# Tuning an antibody Fv against a WXG100 family protein

The starting design was an antibody Fv set against a helical face of its target, a WXG100 family type VII secretion target protein from Ornithinimicrobiaceae. All structures and binding changes described here were computed, not measured.

Target: MPEDVANPRKAELRRLVERAETIEQELDDVLRPARDALAAGAWVSSAARPFEEGLQEARRDLLRGAEATTTALRAEWSTTPARIPAGEPR

Starting design: VH: QVQLVQSGAEVKKPGASVKVSCKAFGYNFTDDYIHWVRQAPGQGLEWVGWIHPDNGKTRYAQKFQGRVTMTRDTSISTAYMELSRLRSDDTAVYYCARAFFITRSPLDSWGQGTMVTVSS VL: DIQMTQSPSSVSASVGDRVTIACQASQYISNYLNWYQQRPGKAPQLLIYAASTLQSGVPSRFSGSGSGTDFTLTINSLQPEDFATYYCQQSRSFTRTFGGGTKLEIK

Predicted starting complex, target first:
């Protein structure tokens, strides 16, 4: 009787999910130094508010895309069997 | 079945340290995050932090930063939480729990808890 | 950190009643909200994750709803084993936070 073995695709998907979660955190933080400086008044010209608004919109768009990617990877991981018959192509 | 088994109750004096263990059964220990959650008598649940057993990475609640250290020994599938400079308000039951991922996943399996009493 | 506020802190109810417990996040957490039940002297147990998905083995009289910042746990037709403390917890952030808990007592 062939025995089941761990499915390497499931392990690969887990690593991808973890990387995607890390990227989400990095994107969430990527503009923090600039945001903090703007809030503290480091730039007080008429261009500062439109620039800050543009940065926040771009940040939200990137984060939305990253969250969608993580969600898709988790869904694929969830439906991927943890074990497969020995010798079966993944 | 997934099971997390914790070390026994501890009585400590203020200023001492305590190290609680959490041994995992029924899954690959290095795959999943171990969280620590405490509960003072008659109080609610308070998150302490997590460790990823594969690489040893940790994240701690700000309140515990500088006093807590989470480690693991993958050869015996055991996670540890050490809390130093104990004070009376650290008296609590300390739980370990498992999550599949850093975010979005719940704490789906819990240890039985370890009572830590800090008294002068 | 994301603060989680539960209400009420306690509720008295009779077997057969419907009970609703509220949980509010201090900022947007999408649907990354979990509910736990803790019976006296026991470790917490997962009831609901992703705001509305029942954990395997949880009776259908439990339901969760909400998204964003406002969430609700509903228990229909209370049973004697449901008298426990209930906690919400956000899992949106790398740091987790719990609500203060709601103690459900038998009237």
């Amino acid at each position: 009787m062939p025995e089941d073995v761990a499915n390497p695709r499931k392990a690969e998907l887990r690593r991808l999910v973890e990387r995607a979660e890390t990227i989400e955190q990095e994107l969430d933080d990527v503009l923090r130094p600039a945001r903090d400086a703007l809030a503290a008044g480091a730039w007080v010209s008429s261009a500062a508010r439109p620039f800050e608004e543009g940065l926040q919109e771009a940040r939200r768009d990137l984060l939305r895309g990253a969250e969608a990617t993580t969600t898709a990877l988790r869904a694929e991981w969830s439906t991927t069997p943890a074990r497969i018959p020995a010798g079966e192509p993944r | 079945q997934v099971q997390l088994v914790q070390s026994g109750a501890e009585v400590k004096k203020p200023g001492a340290s305590v190290k609680v263990s959490c041994k995992a059964f029924g899954y690959n220990f290095t795959d999943d995050y171990i969280h620590w959650v405490r509960q003072a008598p008659g109080q609610g649940l308070e998150w302490v932090g997590w460790i990823h057993p594969d690489n040893g990475k940790t994240r701690y609640a700000q309140k515990f930063q500088g006093r807590v250290t989470m480690t693991r020994d993958t050869s015996i599938s055991t996670a540890y939480m050490e809390l130093s400079r104990l004070r009376s308000d650290d008296t609590a039951v300390y739980y370990c729990a498992r999550a599949f991922f850093i975010t979005r996943s719940p704490l789906d399996s819990w240890g039985q808890g370890t009572m830590v009493t800090v008294s002068s | 950190d994301i603060q989680m506020t539960q209400s009420p802190s306690s509720v008295s109810a009779s077997v057969g009643d419907r009970v609703t417990i509220a949980c509010q996040a201090s900022q947007y957490i999408s649907n990354y909200l979990n509910w736990y039940q803790q019976r006296p002297g026991k470790a917490p147990q997962l009831l609901i994750y992703a705001a509305s998905t029942l954990q395997s083995g949880v009776p259908s009289r439990f339901s969760g709803s909400g998204s964003g910042t406002d969430f609700t746990l509903t228990i229909n037709s209370l049973q004697p084993e449901d008298f426990a403390t209930y906690y919400c917890q956000q899992s949106r952030s790398f740091t987790r936070t719990f609500g203060g808990g709601t103690k459900l007592e038998i009237k």

Residues are numbered sequentially along each chain, not by an antibody scheme. Binder residues are marked heavy or light; the rest belong to the target.

CDR-H3 lay at the centre. Heavy Phe100 and heavy Phe101 rested against Trp77, while heavy Ile102 and heavy Thr103 hydrogen-bonded to Glu21. Heavy Arg104 paired with Glu24 and lay beside Arg74. Around them, heavy Asp32 formed a salt bridge with Arg14, heavy His52 hydrogen-bonded to Glu18, light Arg92 paired with Glu67, and light Phe94 covered Glu21 and Gln25.

## Candidate 1

With methionine in place of light Gln27, the predicted bond with the target was about as strong as in the starting design, which remained the incumbent. Neither side chain made steady target contact from this CDR-L1 position.

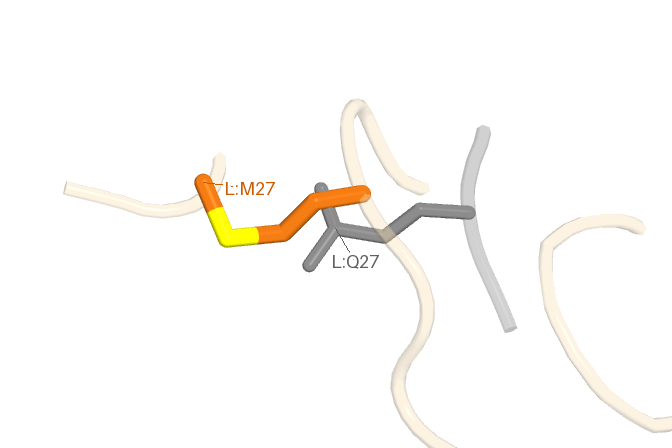
Methionine (orange) in place of light Gln27 (gray), with no target residue (otherwise blue) near enough to draw. Throughout, dashed lines are the polar contacts of just the one model drawn; a bond that most other predictions lack is treated as absent in the text.

## Candidate 2

With histidine in place of light Phe94, the binder was predicted to hold on far more loosely than the incumbent. The CDR-L3 phenylalanine had lain against Glu21 and Gln25. A smaller, more polar ring may cover their aliphatic stems poorly, but the variant could not be placed reliably.

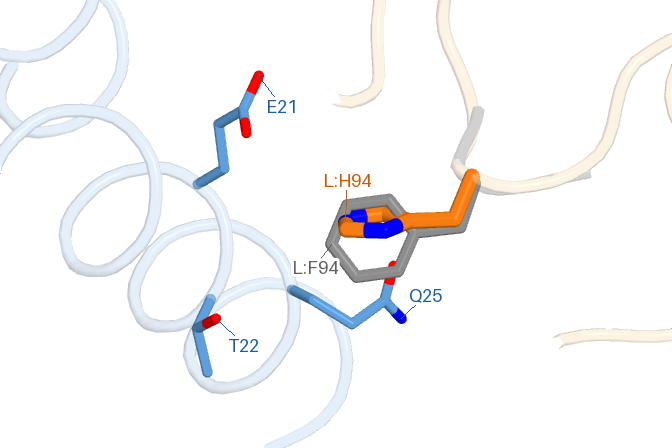
Histidine in place of light Phe94, laid onto the earlier pose beside Glu21, Thr22 and Gln25.

## Candidate 3

Tyrosine in place of heavy Phe101, together with asparagine in place of light Arg92, was computed to strongly disfavor complex formation. No dependable pose emerged. The added hydroxyl may have fitted poorly near Val17 and Trp77, and asparagine could not keep the salt bridge to Glu67. Either could have been responsible.

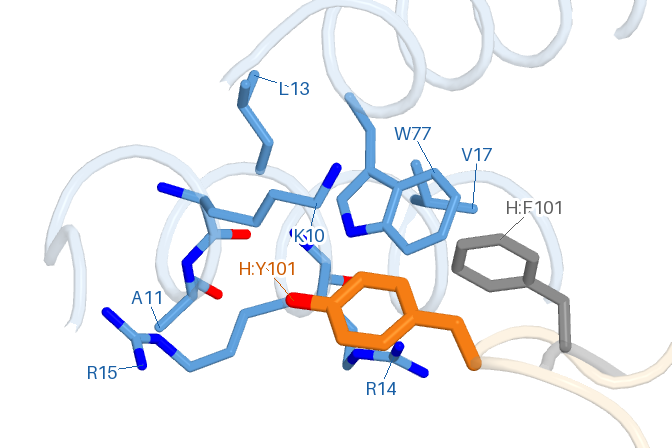
Tyrosine in place of heavy Phe101, laid onto the earlier pose near Arg14, Val17 and Trp77.

## Candidate 4

With threonine in place of heavy Asp32, predicted binding was enhanced, and this candidate became the incumbent. The CDR-H1 residue gave up its salt bridge and now only grazed Arg14. Elsewhere, heavy Tyr33 gained a hydrogen bond to Glu18, heavy Arg104 gained one to the Glu67 backbone, and light Phe94 reached Thr22. The small neutral side chain may have let the whole interface settle better.

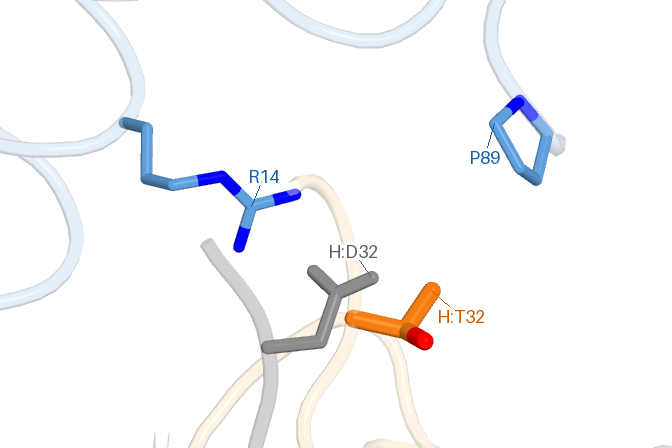
Threonine in place of heavy Asp32, with Arg14 and Pro89.

## Candidate 5

In the variant with arginine in place of heavy Tyr33, the modelled bond was far weaker than in the incumbent. This CDR-H1 position traded its hydrogen bond to Glu18 for a salt bridge, while light Arg92 lost a backbone hydrogen bond to Gln25. These contacts hardly explain so large a drop, though a new ion pair need not repay the cost of shedding water.

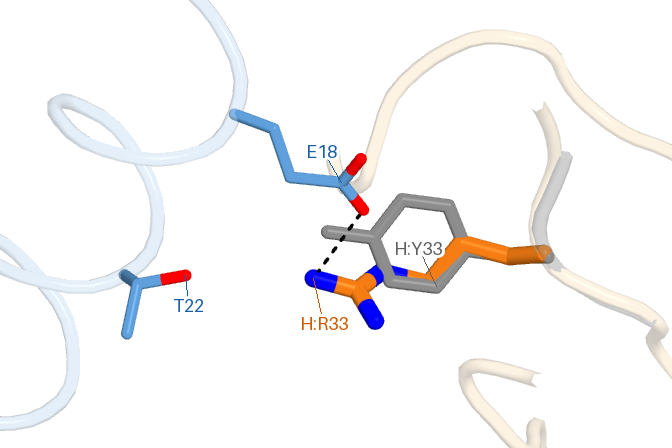
Arginine in place of heavy Tyr33 near Glu18 and Thr22, with the old binder laid onto the new pose.

## Candidate 6

With methionine in place of light Gln27 and histidine in place of light Tyr32, the binder was expected to hold on about as tightly as the incumbent, which stayed. Faint contacts from light Gln27 to Asp28 and Arg32 vanished, and histidine only brushed Glu67, where tyrosine had packed. These CDR-L1 contacts apparently mattered little.

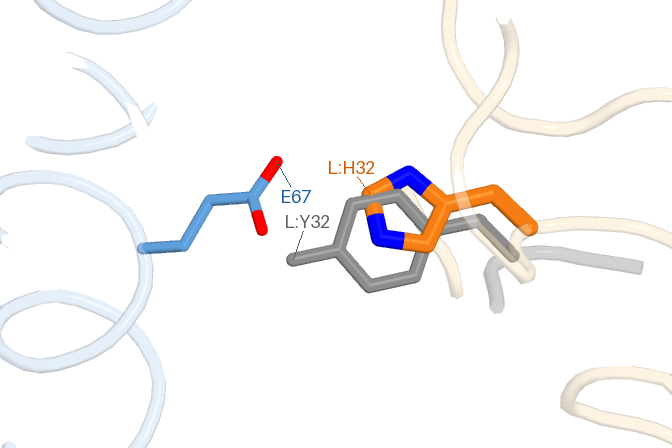
Histidine in place of light Tyr32, beside Glu67.

## Candidate 7

Histidine in place of heavy Thr103, with tryptophan in place of light Gln27, was predicted to disfavor complex formation. Histidine gave up threonine's hydrogen bonds to Glu21, leaning on it and bonding to Glu24 instead. Tryptophan bonded to Asp28 and lay against Arg35, Gln56 and Arg59, while light Arg92 lost its backbone bond to Gln25. The added contacts seemingly did not make up for the lost ones.

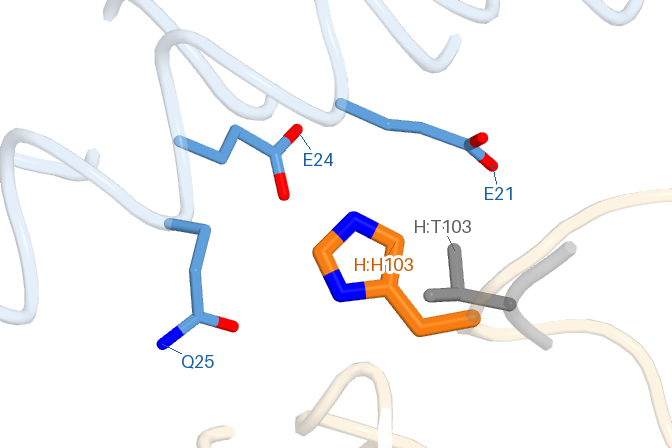
Histidine in place of heavy Thr103, with Glu21, Glu24 and Gln25.

## Candidate 8

With aspartate in place of heavy Thr32 and lysine in place of heavy Arg104, computed binding was greatly reduced. Aspartate restored the Arg14 salt bridge but undid the favorable substitution of candidate 4. Lysine still paired with Glu24 and still put a positive charge beside Arg74, yet lacked arginine's contacts with Glu67, Thr70 and Thr71. Both substitutions may have contributed.

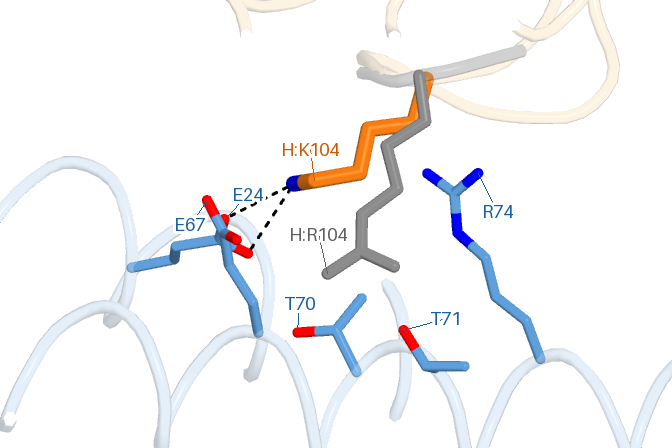
Lysine in place of heavy Arg104, among Glu24, Glu67, Thr70, Thr71 and Arg74.

## Candidate 9

With methionine in place of light Gln27, now alongside heavy Thr32, the predicted bond was about as strong as in the incumbent. Only glancing contacts with Asp28 and Arg32 were lost, and the substitution was not kept.

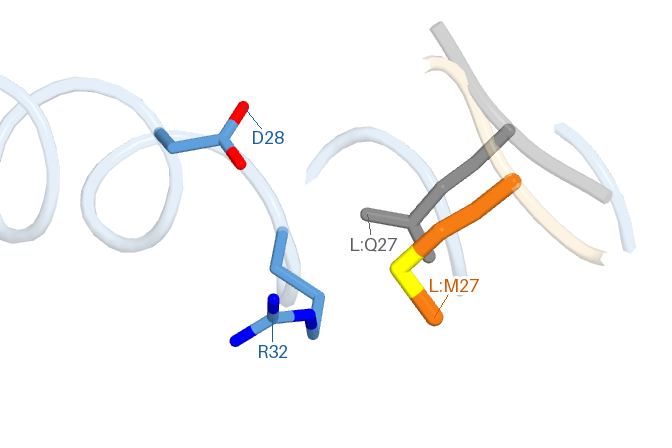
Methionine in place of light Gln27, with Asp28 and Arg32.

## Candidate 10

With tyrosine in place of both heavy Phe100 and heavy Thr103, the modelled binder held on far more loosely than the incumbent. Heavy Tyr100 kept the contacts with Arg14 and Trp77. Heavy Tyr103 bonded to Glu24 instead of Glu21, and heavy Arg104 lost its hold on Glu24, Glu67 and Thr70. A bulky ring at heavy position 103 may have crowded its neighbor, though it was not tested alone.

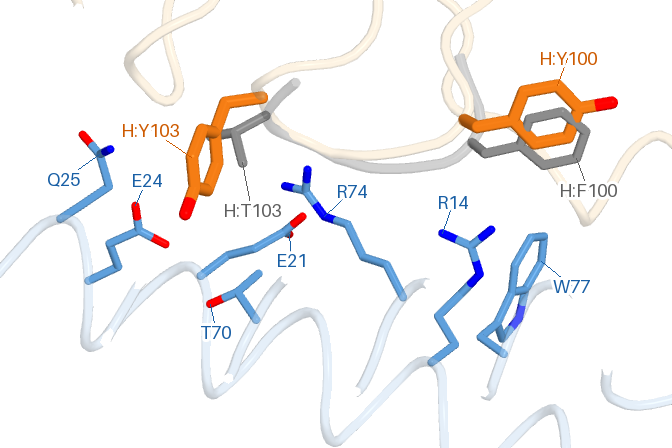
Tyrosines in place of heavy Phe100 and heavy Thr103, near Arg14, Glu21, Glu24 and Trp77.

## Candidate 11

Relative to the incumbent, valine in place of heavy Phe101 was predicted to strongly disfavor complex formation. The phenyl ring had nestled against Val17, Arg74 and Trp77. Valine is also hydrophobic but was probably too short to fill that space; its own pose was uncertain.

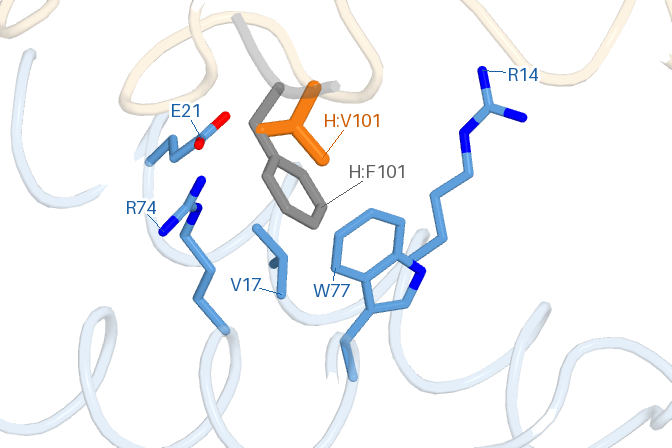
Valine in place of heavy Phe101, near Val17, Arg74 and Trp77.

## Candidate 12

With lysine in place of heavy Phe101 and glycine in place of heavy Arg104, expected binding fell sharply. No trustworthy pose was found. Lysine replaced a packed ring with a flexible, charged chain, while glycine removed the side chain that had reached Glu24 and may have loosened CDR-H3.

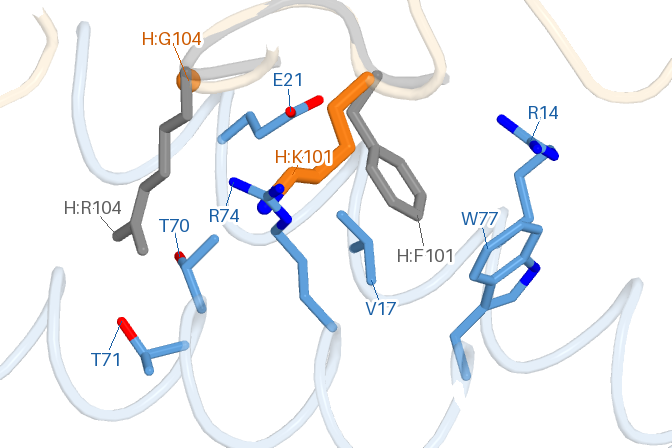
Lysine in place of heavy Phe101 and glycine in place of heavy Arg104, laid onto the earlier pose near Val17, Thr70, Arg74 and Trp77.

## Candidate 13

In the variant with phenylalanine in place of heavy His52 and threonine in place of heavy Ile102, the computed bond was far weaker than in the incumbent. Its placement remained unresolved. Phenylalanine could not make the CDR-H2 histidine's hydrogen bond to Glu18, and threonine offered less nonpolar surface to Glu21, but the two effects could not be separated.

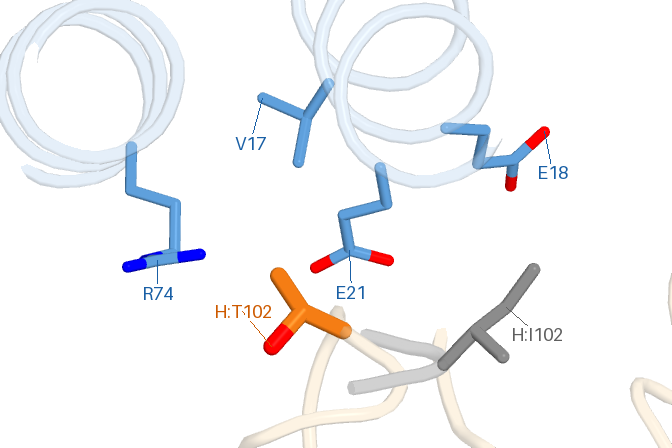
Threonine in place of heavy Ile102, with Val17, Glu18, Glu21 and Arg74.

## Candidate 14

With arginine in place of heavy Phe101, the binder was predicted to grip far more loosely than the incumbent, and it found no clear pose. Arginine had the length that valine lacked, but would bring positive charge near Arg14 and Arg74. Together, the two results suggested that this site needed both bulk and nonpolar character.

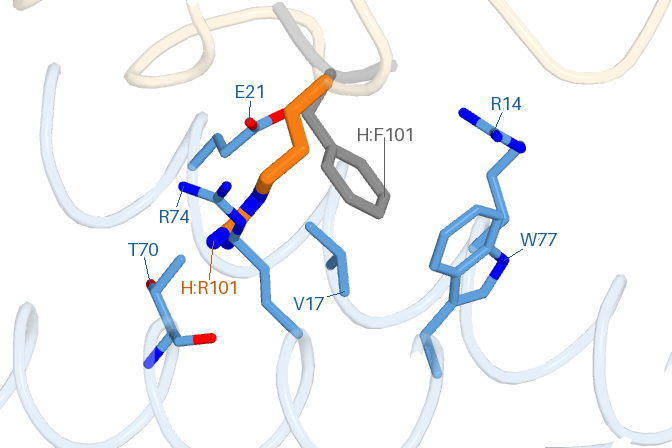
Arginine in place of heavy Phe101, laid onto the earlier pose near Arg14, Val17, Arg74 and Trp77.

## Candidate 15

Phenylalanine in place of heavy Asp31, with asparagine in place of heavy Phe100, was computed to strongly disfavor complex formation. Both positions kept their backbone hydrogen bonds to Arg14, but heavy Asn100 no longer rested on Trp77. The cost may have come from that lost packing, from removing a CDR-H1 negative charge near Arg14, or from both.

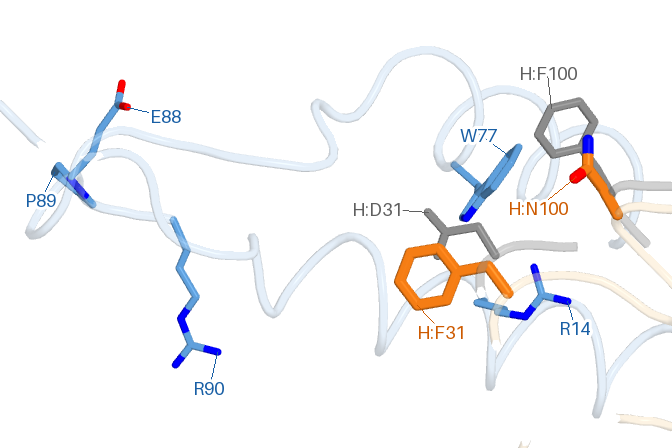
Phenylalanine in place of heavy Asp31 and asparagine in place of heavy Phe100, near Arg14, Trp77 and Pro89.

## Candidate 16

With aspartate in place of heavy Arg104 and histidine in place of light Tyr32, predicted binding was enhanced, and this candidate became the incumbent. Aspartate gave up arginine's contacts, including the Glu24 pairing, but formed a salt bridge with Arg74, where like charges had faced each other. Light His32 left Glu67 and just skimmed Glu24, and heavy Thr103 lost a hydrogen bond to Glu21. Turning repulsion into attraction was a plausible explanation, since the histidine had shown little effect in candidate 6, although aspartate was never tested alone.

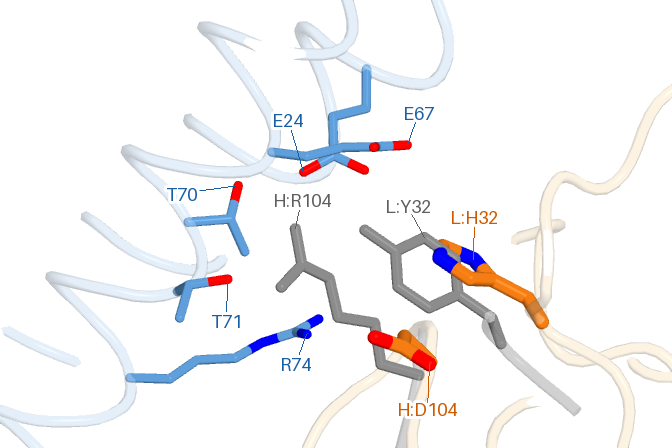
Aspartate in place of heavy Arg104 and histidine in place of light Tyr32, near Glu24, Glu67 and Arg74.

## The final design and what the target wants

Candidate 16 was the best overall, with predicted binding far better than at the start. It carried heavy Thr32, heavy Asp104 and light His32.

Final design: VH: QVQLVQSGAEVKKPGASVKVSCKAFGYNFTDTYIHWVRQAPGQGLEWVGWIHPDNGKTRYAQKFQGRVTMTRDTSISTAYMELSRLRSDDTAVYYCARAFFITDSPLDSWGQGTMVTVSS VL: DIQMTQSPSSVSASVGDRVTIACQASQYISNHLNWYQQRPGKAPQLLIYAASTLQSGVPSRFSGSGSGTDFTLTINSLQPEDFATYYCQQSRSFTRTFGGGTKLEIK

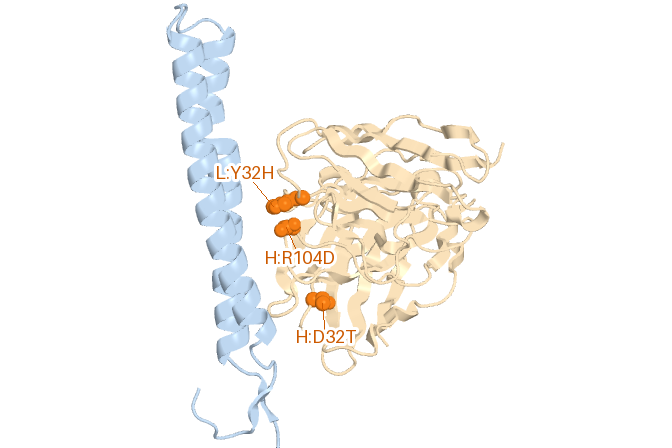
The final complex, with the target pale blue, the binder pale orange and the side chains that differ from the start as orange spheres.

The predictions favored aromatic packing, most clearly from heavy Phe101 against Val17, Arg74 and Trp77, and from light Phe94 across Glu21, Thr22 and Gln25. Heavy Phe100 added packing on Trp77, though its share was never isolated.

Around these rings, they favored complementary polar groups. In the final model, heavy Tyr33 and heavy His52 hydrogen-bonded to Glu18, heavy Asp104 paired with Arg74, and heavy Asp54 paired with Arg14. Light Arg92 met the acidic cluster of Glu24, Asp28 and Glu67. Heavy position 32 did better with neutral threonine than with aspartate, while methionine at light position 27 made little difference.

The predictions argued against small or positively charged residues at heavy position 101, histidine at light position 94, arginine at heavy position 33 and, less certainly, bulky rings at heavy position 103. A salt bridge alone did not guarantee better predicted binding, so each had to be judged with the rest of the interface.